The target is the Antitoxin Xre/MbcA/ParS-like toxin-binding domain-containing protein from Paraburkholderia.

Target sequence, possibly a single domain: MAGLENYYAGDESWDNLEKLALKEYKDVPEVREISARLGENLGLACVIYATIGCGGAEWLDQKVPVLDDLRPLDCINDPVLIKRLREALMRFPV

Starting nanobody, numbered sequentially along the chain: QVQLQESGGGLVQAGDSLRLSCAASGRTSSIVSMGWFRQAPGKEREFVAGILTRLGITHYADFVKGRFTISRDNVKNTVYLQMNSLKPEDTAVYYCAAALPLRRLTDPDEVNYWGQGTQVTVSS

Predicted starting complex, target first:
Amino acid sequence: MAGLENYYAGDESWDNLEKLALKEYKDVPEVREISARLGENLGLACVIYATIGCGGAEWLDQKVPVLDDLRPLDCINDPVLIKRLREALMRFPV
Amino acid sequence: QVQLQESGGGLVQAGDSLRLSCAASGRTSSIVSMGWFRQAPGKEREFVAGILTRLGITHYADFVKGRFTISRDNVKNTVYLQMNSLKPEDTAVYYCAAALPLRRLTDPDEVNYWGQGTQVTVSS
Repeated sequence: MAGLENYYAGDESWDNLEKLALKEYKDVPEVREISARLGENLGLACVIYATIGCGGAEWLDQKVPVLDDLRPLDCINDPVLIKRLREALMRFPV
Repeated sequence: QVQLQESGGGLVQAGDSLRLSCAASGRTSSIVSMGWFRQAPGKEREFVAGILTRLGITHYADFVKGRFTISRDNVKNTVYLQMNSLKPEDTAVYYCAAALPLRRLTDPDEVNYWGQGTQVTVSS
């Protein structure tokens, strides 16, 4: 089956979510840890925290069924897989 | 381990407004989205409105057309559905729904927790 990247809502939708998450969560201590593990990607870290909540840093190493059992960390350096991760994070409540 | 309690339903006339409330209790820290479904007699349960609990982003079914507004009180873990300009076709049992991370709140099969429902009846 083609993954969630084929349903990716697009960069504008992602940028809007990221801006809201940054505004709310950029100063949360766990967000800093998540960002560092993502290679200094604060925007994505904020969205992960907003979506996953407490434990988001540990989640980065876990196999995630909706990512076809990839870890979030497996997705961040591939232009197709980053869309899969972003779409997974954007599916609430849609 | 999450309990959802709806309130605010009742019998009203077409054109009236109602405000539904849903209070979440228990292990609510894992809940990332909350919202409302409704089920009319003989029909399937359908999504009405949802809200992301942390970011406050909302989503509405097309039939809402600006008549309903979902909101939340973060301190009380309570979501509200303000229903304006009610029509007889809005008559249904309204269910509070809550979802854990990465679940699509709009899909009833992905909802993790349901309330018991509150009846809304709109007479013509």

All structures and binding effects here were computed, not measured, and may be mistaken.

## Mutant 1: R103F and R104F

The CDR3 swaps R103F and R104F were predicted to diminish binding relative to the starting design, the first reference. Binder Arg103 had grazed target Phe92, while Arg104 lay against target Arg91 and hydrogen-bonded to the Val94 backbone. Phenylalanine removed the like-charge pairing with Arg91 but could not supply that bond. The mutant had no reliable pose.

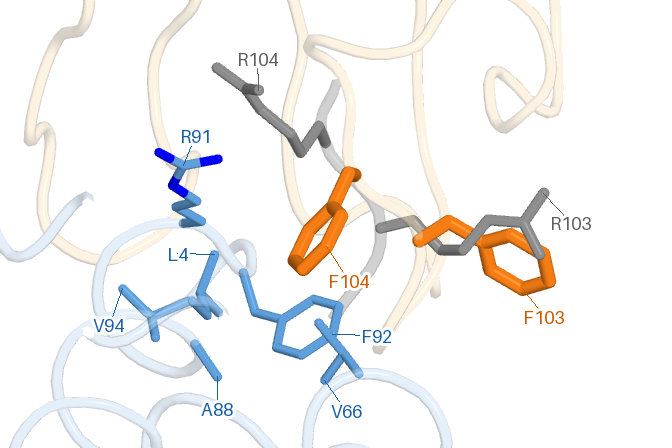
R103F and R104F near target Arg91, Phe92 and Val94, with old side chains gray, new ones orange and target residues blue. The close-ups each come from a single predicted structure, whose polar contacts are dashed; the text counts only contacts that most of the models share.

## Mutant 2: H59K and E110D

With H59K in CDR2 and E110D in CDR3, computed binding went down. Binder His59 had rested on target Val94, and Glu110 had formed a salt bridge with target Arg91. Lysine put a charge by a nonpolar side chain, and aspartate shortened the acid's reach. Either could have mattered, but the binding mode was unresolved.

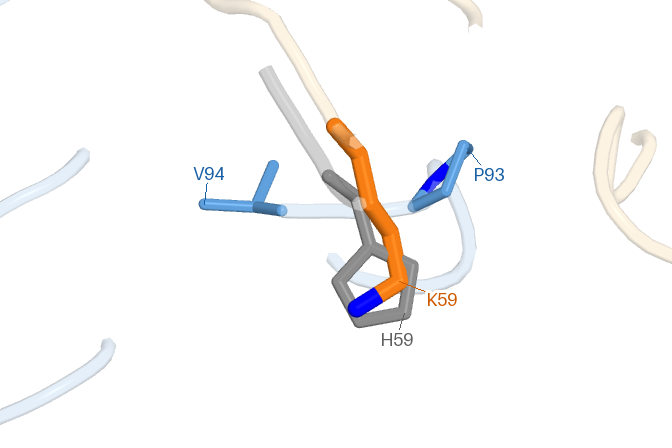
H59K beside target Pro93 and Val94.

## Mutant 3: L52Y and P101T

Combining L52Y in CDR2 with P101T in CDR3 was predicted to be deleterious. Binder Leu52 had packed against target Phe92 and Pro93, and Pro101 had brushed target Thr51, Ile52 and Phe92. The model could not place this mutant with confidence. Tyrosine may have been too bulky, or losing proline may have loosened CDR3.

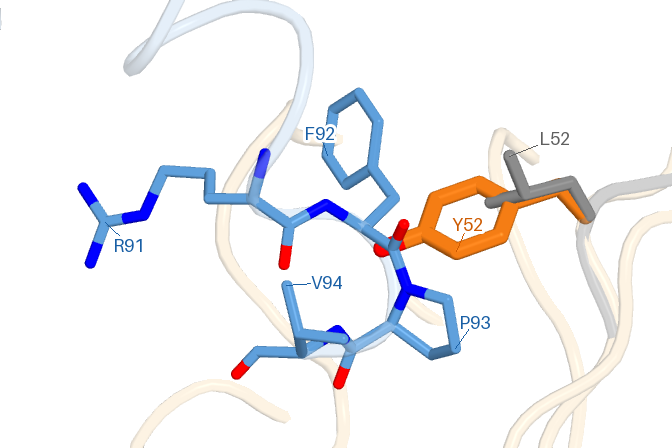
L52Y overlaid on the reference pose, with target Phe92 and Pro93.

## Mutant 4: L55M and P101Y

L55M in CDR2, together with P101Y, made the nanobody less likely to bind, by the model. Binder Leu55 had sat against target Ala21, Tyr25 and Ala50, a largely nonpolar helical patch. Methionine was more flexible, and tyrosine put a large ring where Pro101 had made only light contact. No dependable pose emerged to separate their effects.

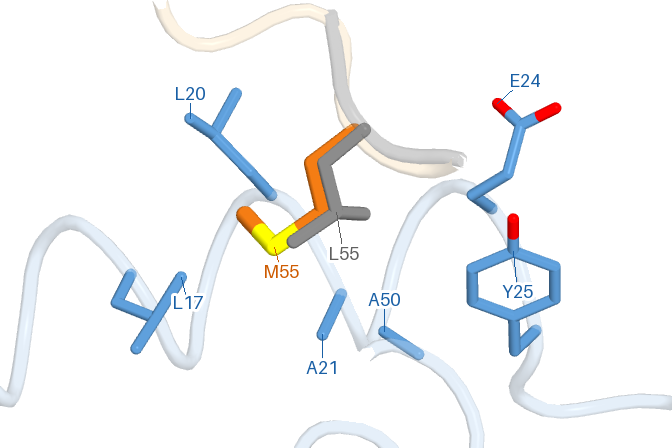
L55M overlaid on the reference pose, with target Ala21, Tyr25 and Ala50.

## Mutant 5: V32I

The single CDR1 swap V32I lowered computed binding. Binder Val32 had packed against target Phe92. Isoleucine kept the branched, hydrophobic character and added just one carbon, yet the complex became uncertain. The contacts did not explain why.

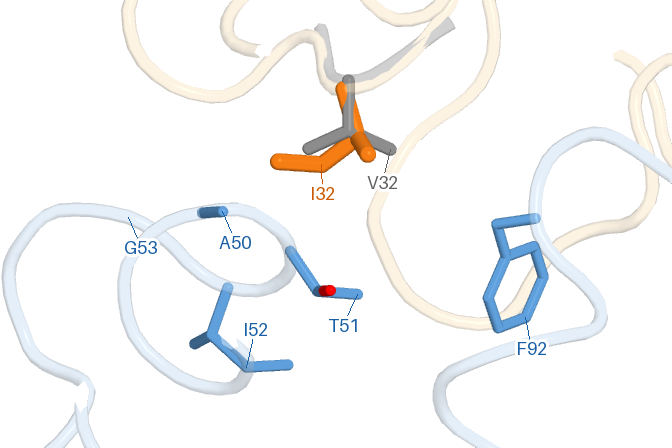
V32I near target Ala50, Thr51 and Phe92.

## Mutant 6: P101V and R104V

Two CDR3 swaps, P101V and R104V, were predicted to diminish binding. Valine could offer nonpolar contact near target Thr51 and Ile52, but lacked binder Pro101's backbone constraint. Nor could it replace Arg104's hydrogen bond to target Val94. With the pose in doubt, both explanations remained tentative.

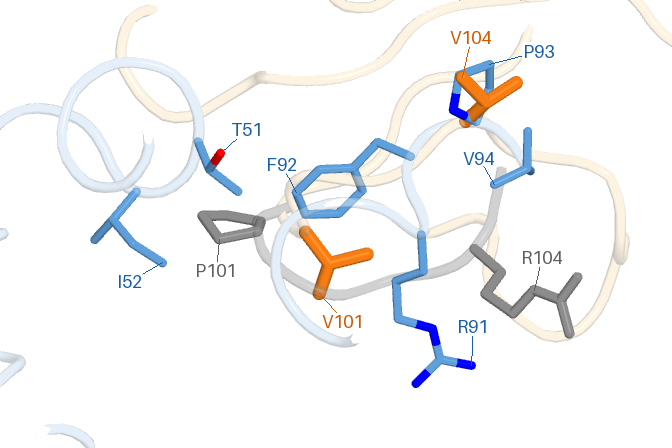
P101V and R104V overlaid on the reference pose, with target Thr51, Ile52, Arg91 and Val94.

## Mutant 7: L55K and L105Q

Computed binding fell with L55K and the CDR3 swap L105Q. Lysine brought a charge to binder Leu55's site on target Ala21, Tyr25 and Ala50, which offered no acidic partner. Glutamine replaced a leucine that had only skimmed target Pro93. The added polarity may have been costly, though no convincing arrangement was found.

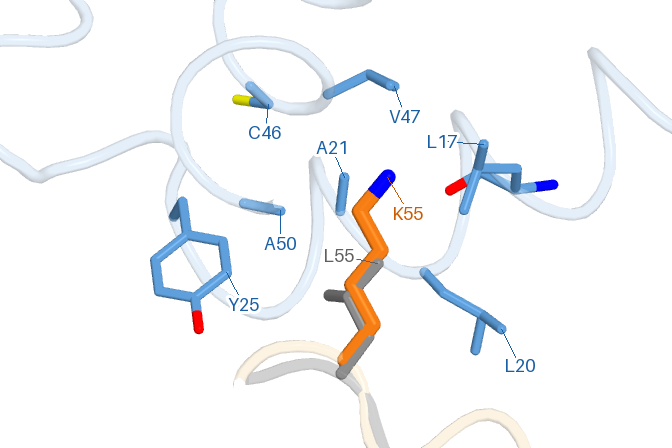
L55K overlaid on the reference pose, with target Leu20, Ala21, Tyr25 and Ala50.

## Mutant 8: L55S and T106G

The mutant carrying L55S and, in CDR3, T106G was less likely to bind, by the model. Serine was too short to cover the target's Ala21, Tyr25 and Ala50 as leucine had. Glycine removed the binder side chain at position 106 that had leaned on target Val94. Lost packing was a plausible cause, but the placement was unreliable.

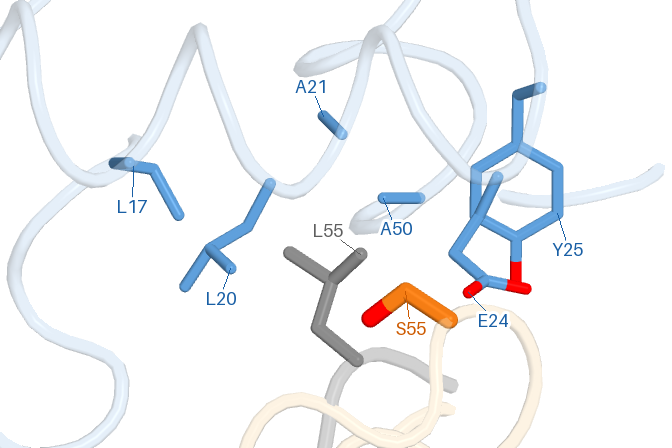
L55S beside target Ala21, Tyr25 and Ala50.

## Mutant 9: R54E

R54E, alone in CDR2, was predicted to be deleterious. Binder Arg54 had hydrogen-bonded through its backbone to target Tyr25 and packed on Ala50. Glutamate could in principle keep that backbone bond, so the loss more likely reflected its shorter side chain or reversed charge. The model settled on no clear pose.

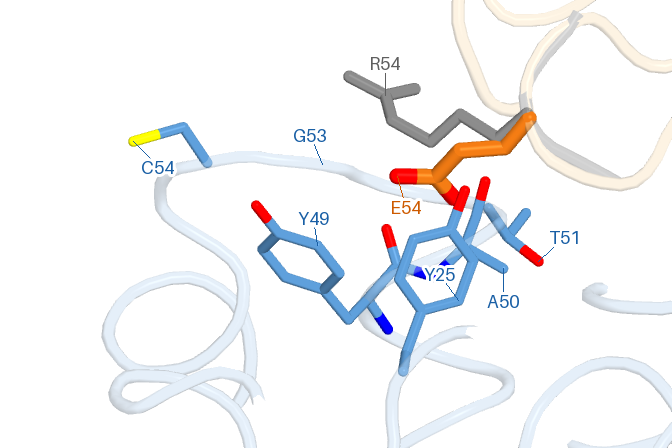
R54E overlaid on the reference pose, with target Tyr25, Tyr49 and Ala50.

## Mutant 10: L55M

On its own, L55M sent computed binding down and left the docking uncertain. Mutant 4 therefore had not needed P101Y to fare worse. Since methionine is also hydrophobic, the patch at target Ala21, Tyr25 and Ala50 seemed to favor leucine's branched shape as well as its nonpolar character.

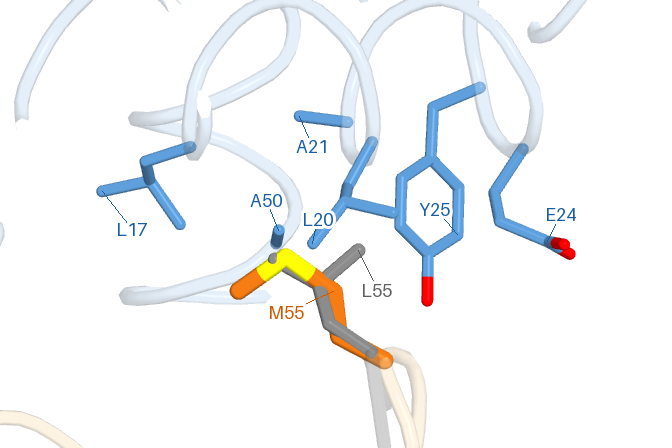
L55M near target Leu20, Ala21, Tyr25 and Ala50.

## Mutant 11: G50R and L102I

G50R in CDR2 and L102I in CDR3 were together predicted to diminish binding. Binder Gly50 had made no lasting target contact, whereas Leu102 had nestled against target Ile52, Trp59 and Phe92. Arginine might have crowded the nanobody's own loops, or isoleucine's earlier branch might have fitted poorly. No trustworthy pose distinguished these possibilities.

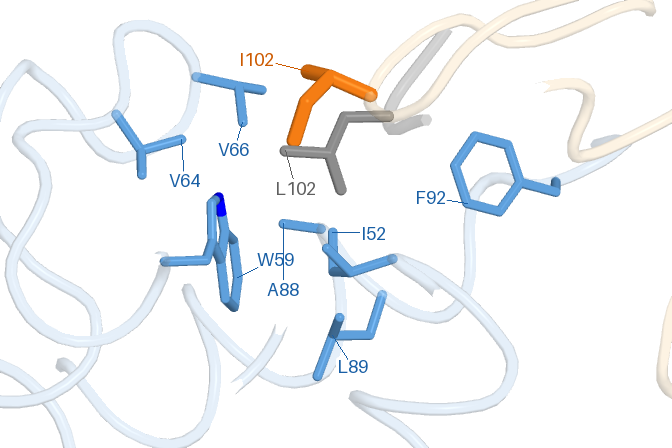
L102I overlaid on the reference pose, with target Ile52, Trp59 and Phe92.

## Mutant 12: V32P and L52S

V32P with L52S was predicted to boost binding, and this mutant became the reference. Binder Pro32 only grazed target Ala50, Thr51 and Phe92, where valine had packed on Phe92. Binder Ser52 kept leucine's contact with Phe92 but lost Pro93. Meanwhile, binder Arg54 gained a hydrogen bond to the target's Ala50 backbone. The smaller residue at 52 or the stiffer CDR1 may have let the loops settle differently, but neither swap was tested alone.

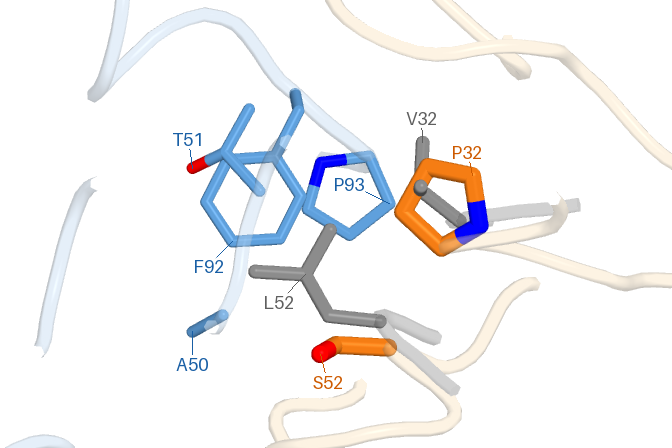
V32P and L52S with target Ala50, Thr51, Phe92 and Pro93.

## Mutant 13: R54P

Computed binding dropped sharply with R54P. In the new reference, binder Arg54 had packed on target Tyr25 and Ala50 and hydrogen-bonded to both. Proline lacks a backbone NH and side-chain donors, and it restricts loop shape. Although this mutant could not be docked reliably, its result and that of R54E suggested a need for arginine's reach and hydrogen bonding.

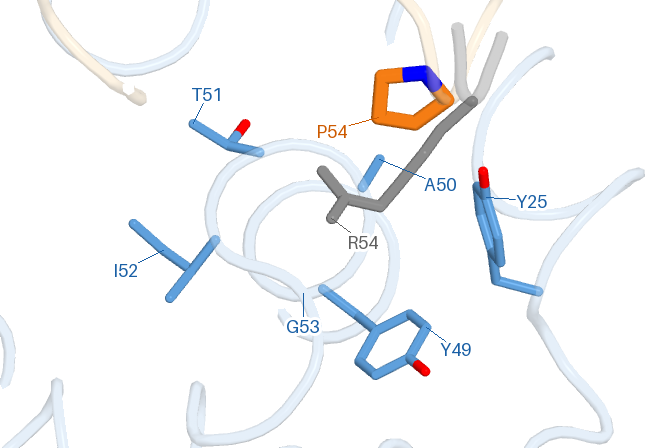
R54P beside target Tyr25, Tyr49 and Ala50.

## Mutant 14: A99V and L102F

The CDR3 pair A99V and L102F was predicted to be beneficial, and both swaps were carried forward. Binder position 99 had no steady target contact before or after. Leu102 had by then been resting on target Val66 and Leu89. Phe102 kept those and added Thr51, Ile52, Trp59, Ala88 and Phe92, apparently filling a hydrophobic pocket more completely. That made it the likelier contributor, though an indirect effect of Val99 remained possible.

Elsewhere, binder Arg104 gained contact with target Phe92. Binder Leu55 lost its packing on target Tyr25, and the salt bridge from binder Glu110 to target Arg91 disappeared.

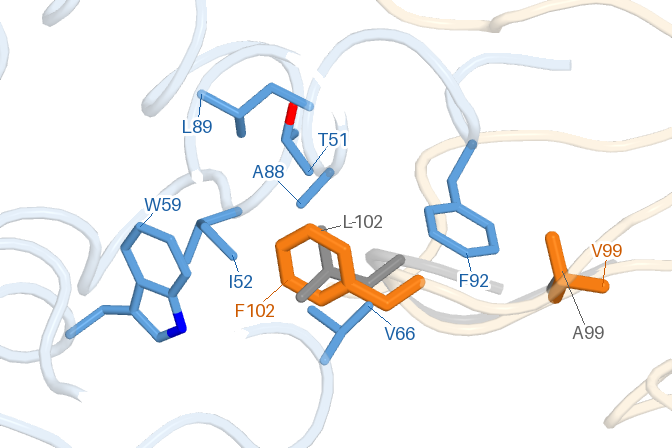
A99V and L102F, with target Ile52, Trp59, Val66, Leu89 and Phe92.

## Mutant 15: S33A and F102Y

S33A in CDR1 plus F102Y made the nanobody far less likely to bind, by the model. Binder Ser33 had lightly touched target Phe92, Pro93 and Val94, and alanine removed its hydroxyl. Tyrosine added a hydroxyl to the ring lodged among target Ile52, Trp59 and Val66. Burying that polar group could have been costly, but there was no credible pose to check.

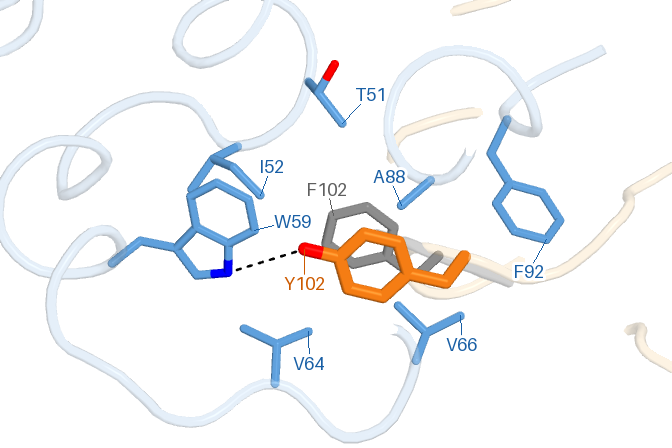
F102Y among target Ile52, Trp59, Val66 and Phe92.

## Mutant 16: P32Y

P32Y alone was predicted to boost binding greatly, giving a new reference. Binder Pro32 had just brushed target Ala50 and Thr51. Tyr32 packed against Thr51, Phe92 and Val94 and hydrogen-bonded to the Phe92 backbone. Binder Ser33 also gained packing on target Val94, while Arg54 gained packing and a hydrogen bond to the backbone at target Tyr49.

Tyrosine seemed to bridge a target helix and the C-terminal tail while satisfying its hydroxyl. The isoleucine tried earlier, albeit in a different background, had offered neither that reach nor a polar tip.

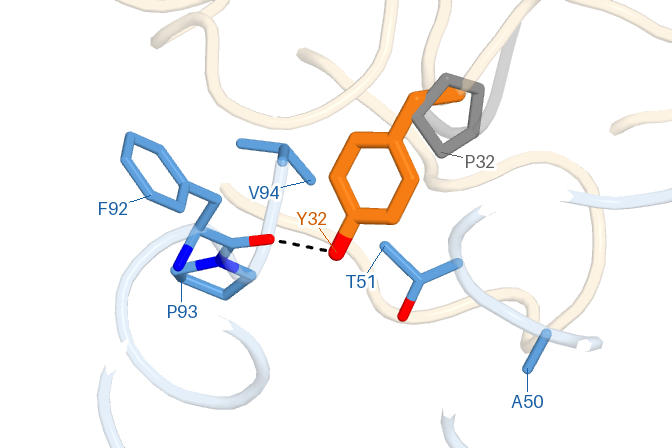
P32Y with target Thr51, Phe92 and Val94.

## Mutant 17: F102Y and R103G

With F102Y and R103G, computed binding went down steeply, and the pose was poorly defined. Binder Arg103 had made only glancing contact with target Phe92 and Val94, though glycine could have slackened CDR3. Tyrosine again brought a hydroxyl to Phe102's nonpolar pocket. Two large losses sharing F102Y pointed toward that swap, although it was never isolated.

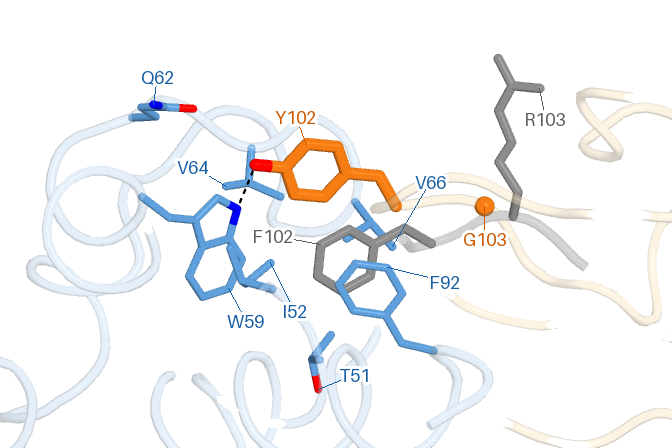
F102Y and R103G, with target Ile52, Trp59, Val66 and Phe92.

## What the predictions favored

The best design was mutant 16, which differed from the start by V32Y, L52S, A99V and L102F. Its modelled interface was confident, and its predicted binding was far better than the start's.

Final sequence: QVQLQESGGGLVQAGDSLRLSCAASGRTSSIYSMGWFRQAPGKEREFVAGISTRLGITHYADFVKGRFTISRDNVKNTVYLQMNSLKPEDTAVYYCAAVLPFRRLTDPDEVNYWGQGTQVTVSS

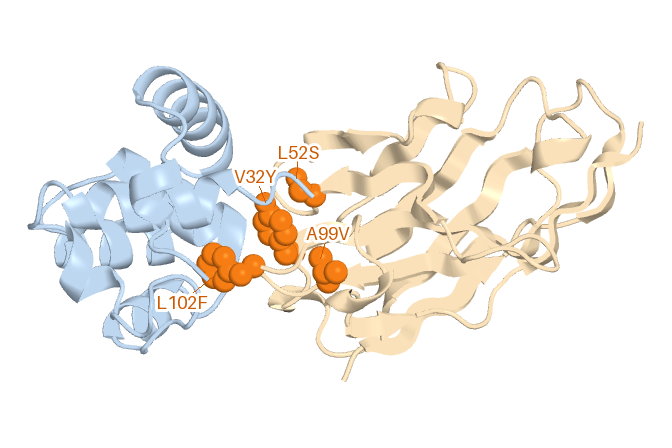
The final complex, with the target pale blue, the binder pale orange and side chains changed from the start as orange spheres.

The predictions favored two different aromatics around target Phe92. Binder position 102 suited phenylalanine, whose nonpolar ring filled the pocket lined by target Ile52, Trp59, Val66, Ala88 and Leu89. Position 32 suited tyrosine, which could both pack and hydrogen-bond to the target's tail. Ser52 and Val99 arrived in paired swaps, so their own value stayed unknown.

In CDR2, the model preferred Arg54, which ended up hydrogen-bonding to target Tyr25 and the backbone of Tyr49, Ala50 and Thr51. It also preferred branched, hydrophobic Leu55, which finally covered target Leu20, Ala21, Tyr25 and Ala50. In support, binder Pro101 packed on target Thr51 and Ile52, and Ile57 on target Leu20 and Pro93. Binder Ser33, His59 and Leu105 surrounded target Val94, with Leu105 adding a backbone-to-backbone hydrogen bond. The salt bridge to target Arg91 appeared dispensable.

Single swaps argued against glutamate or proline at binder position 54, methionine at 55 and, in the starting background, isoleucine at 32. Paired swaps argued less directly against tyrosine at 102, polar residues at 55, and replacing Pro101 or Arg104. Overall, the predictions favored close nonpolar packing, with polar groups placed where the target's backbone could satisfy them.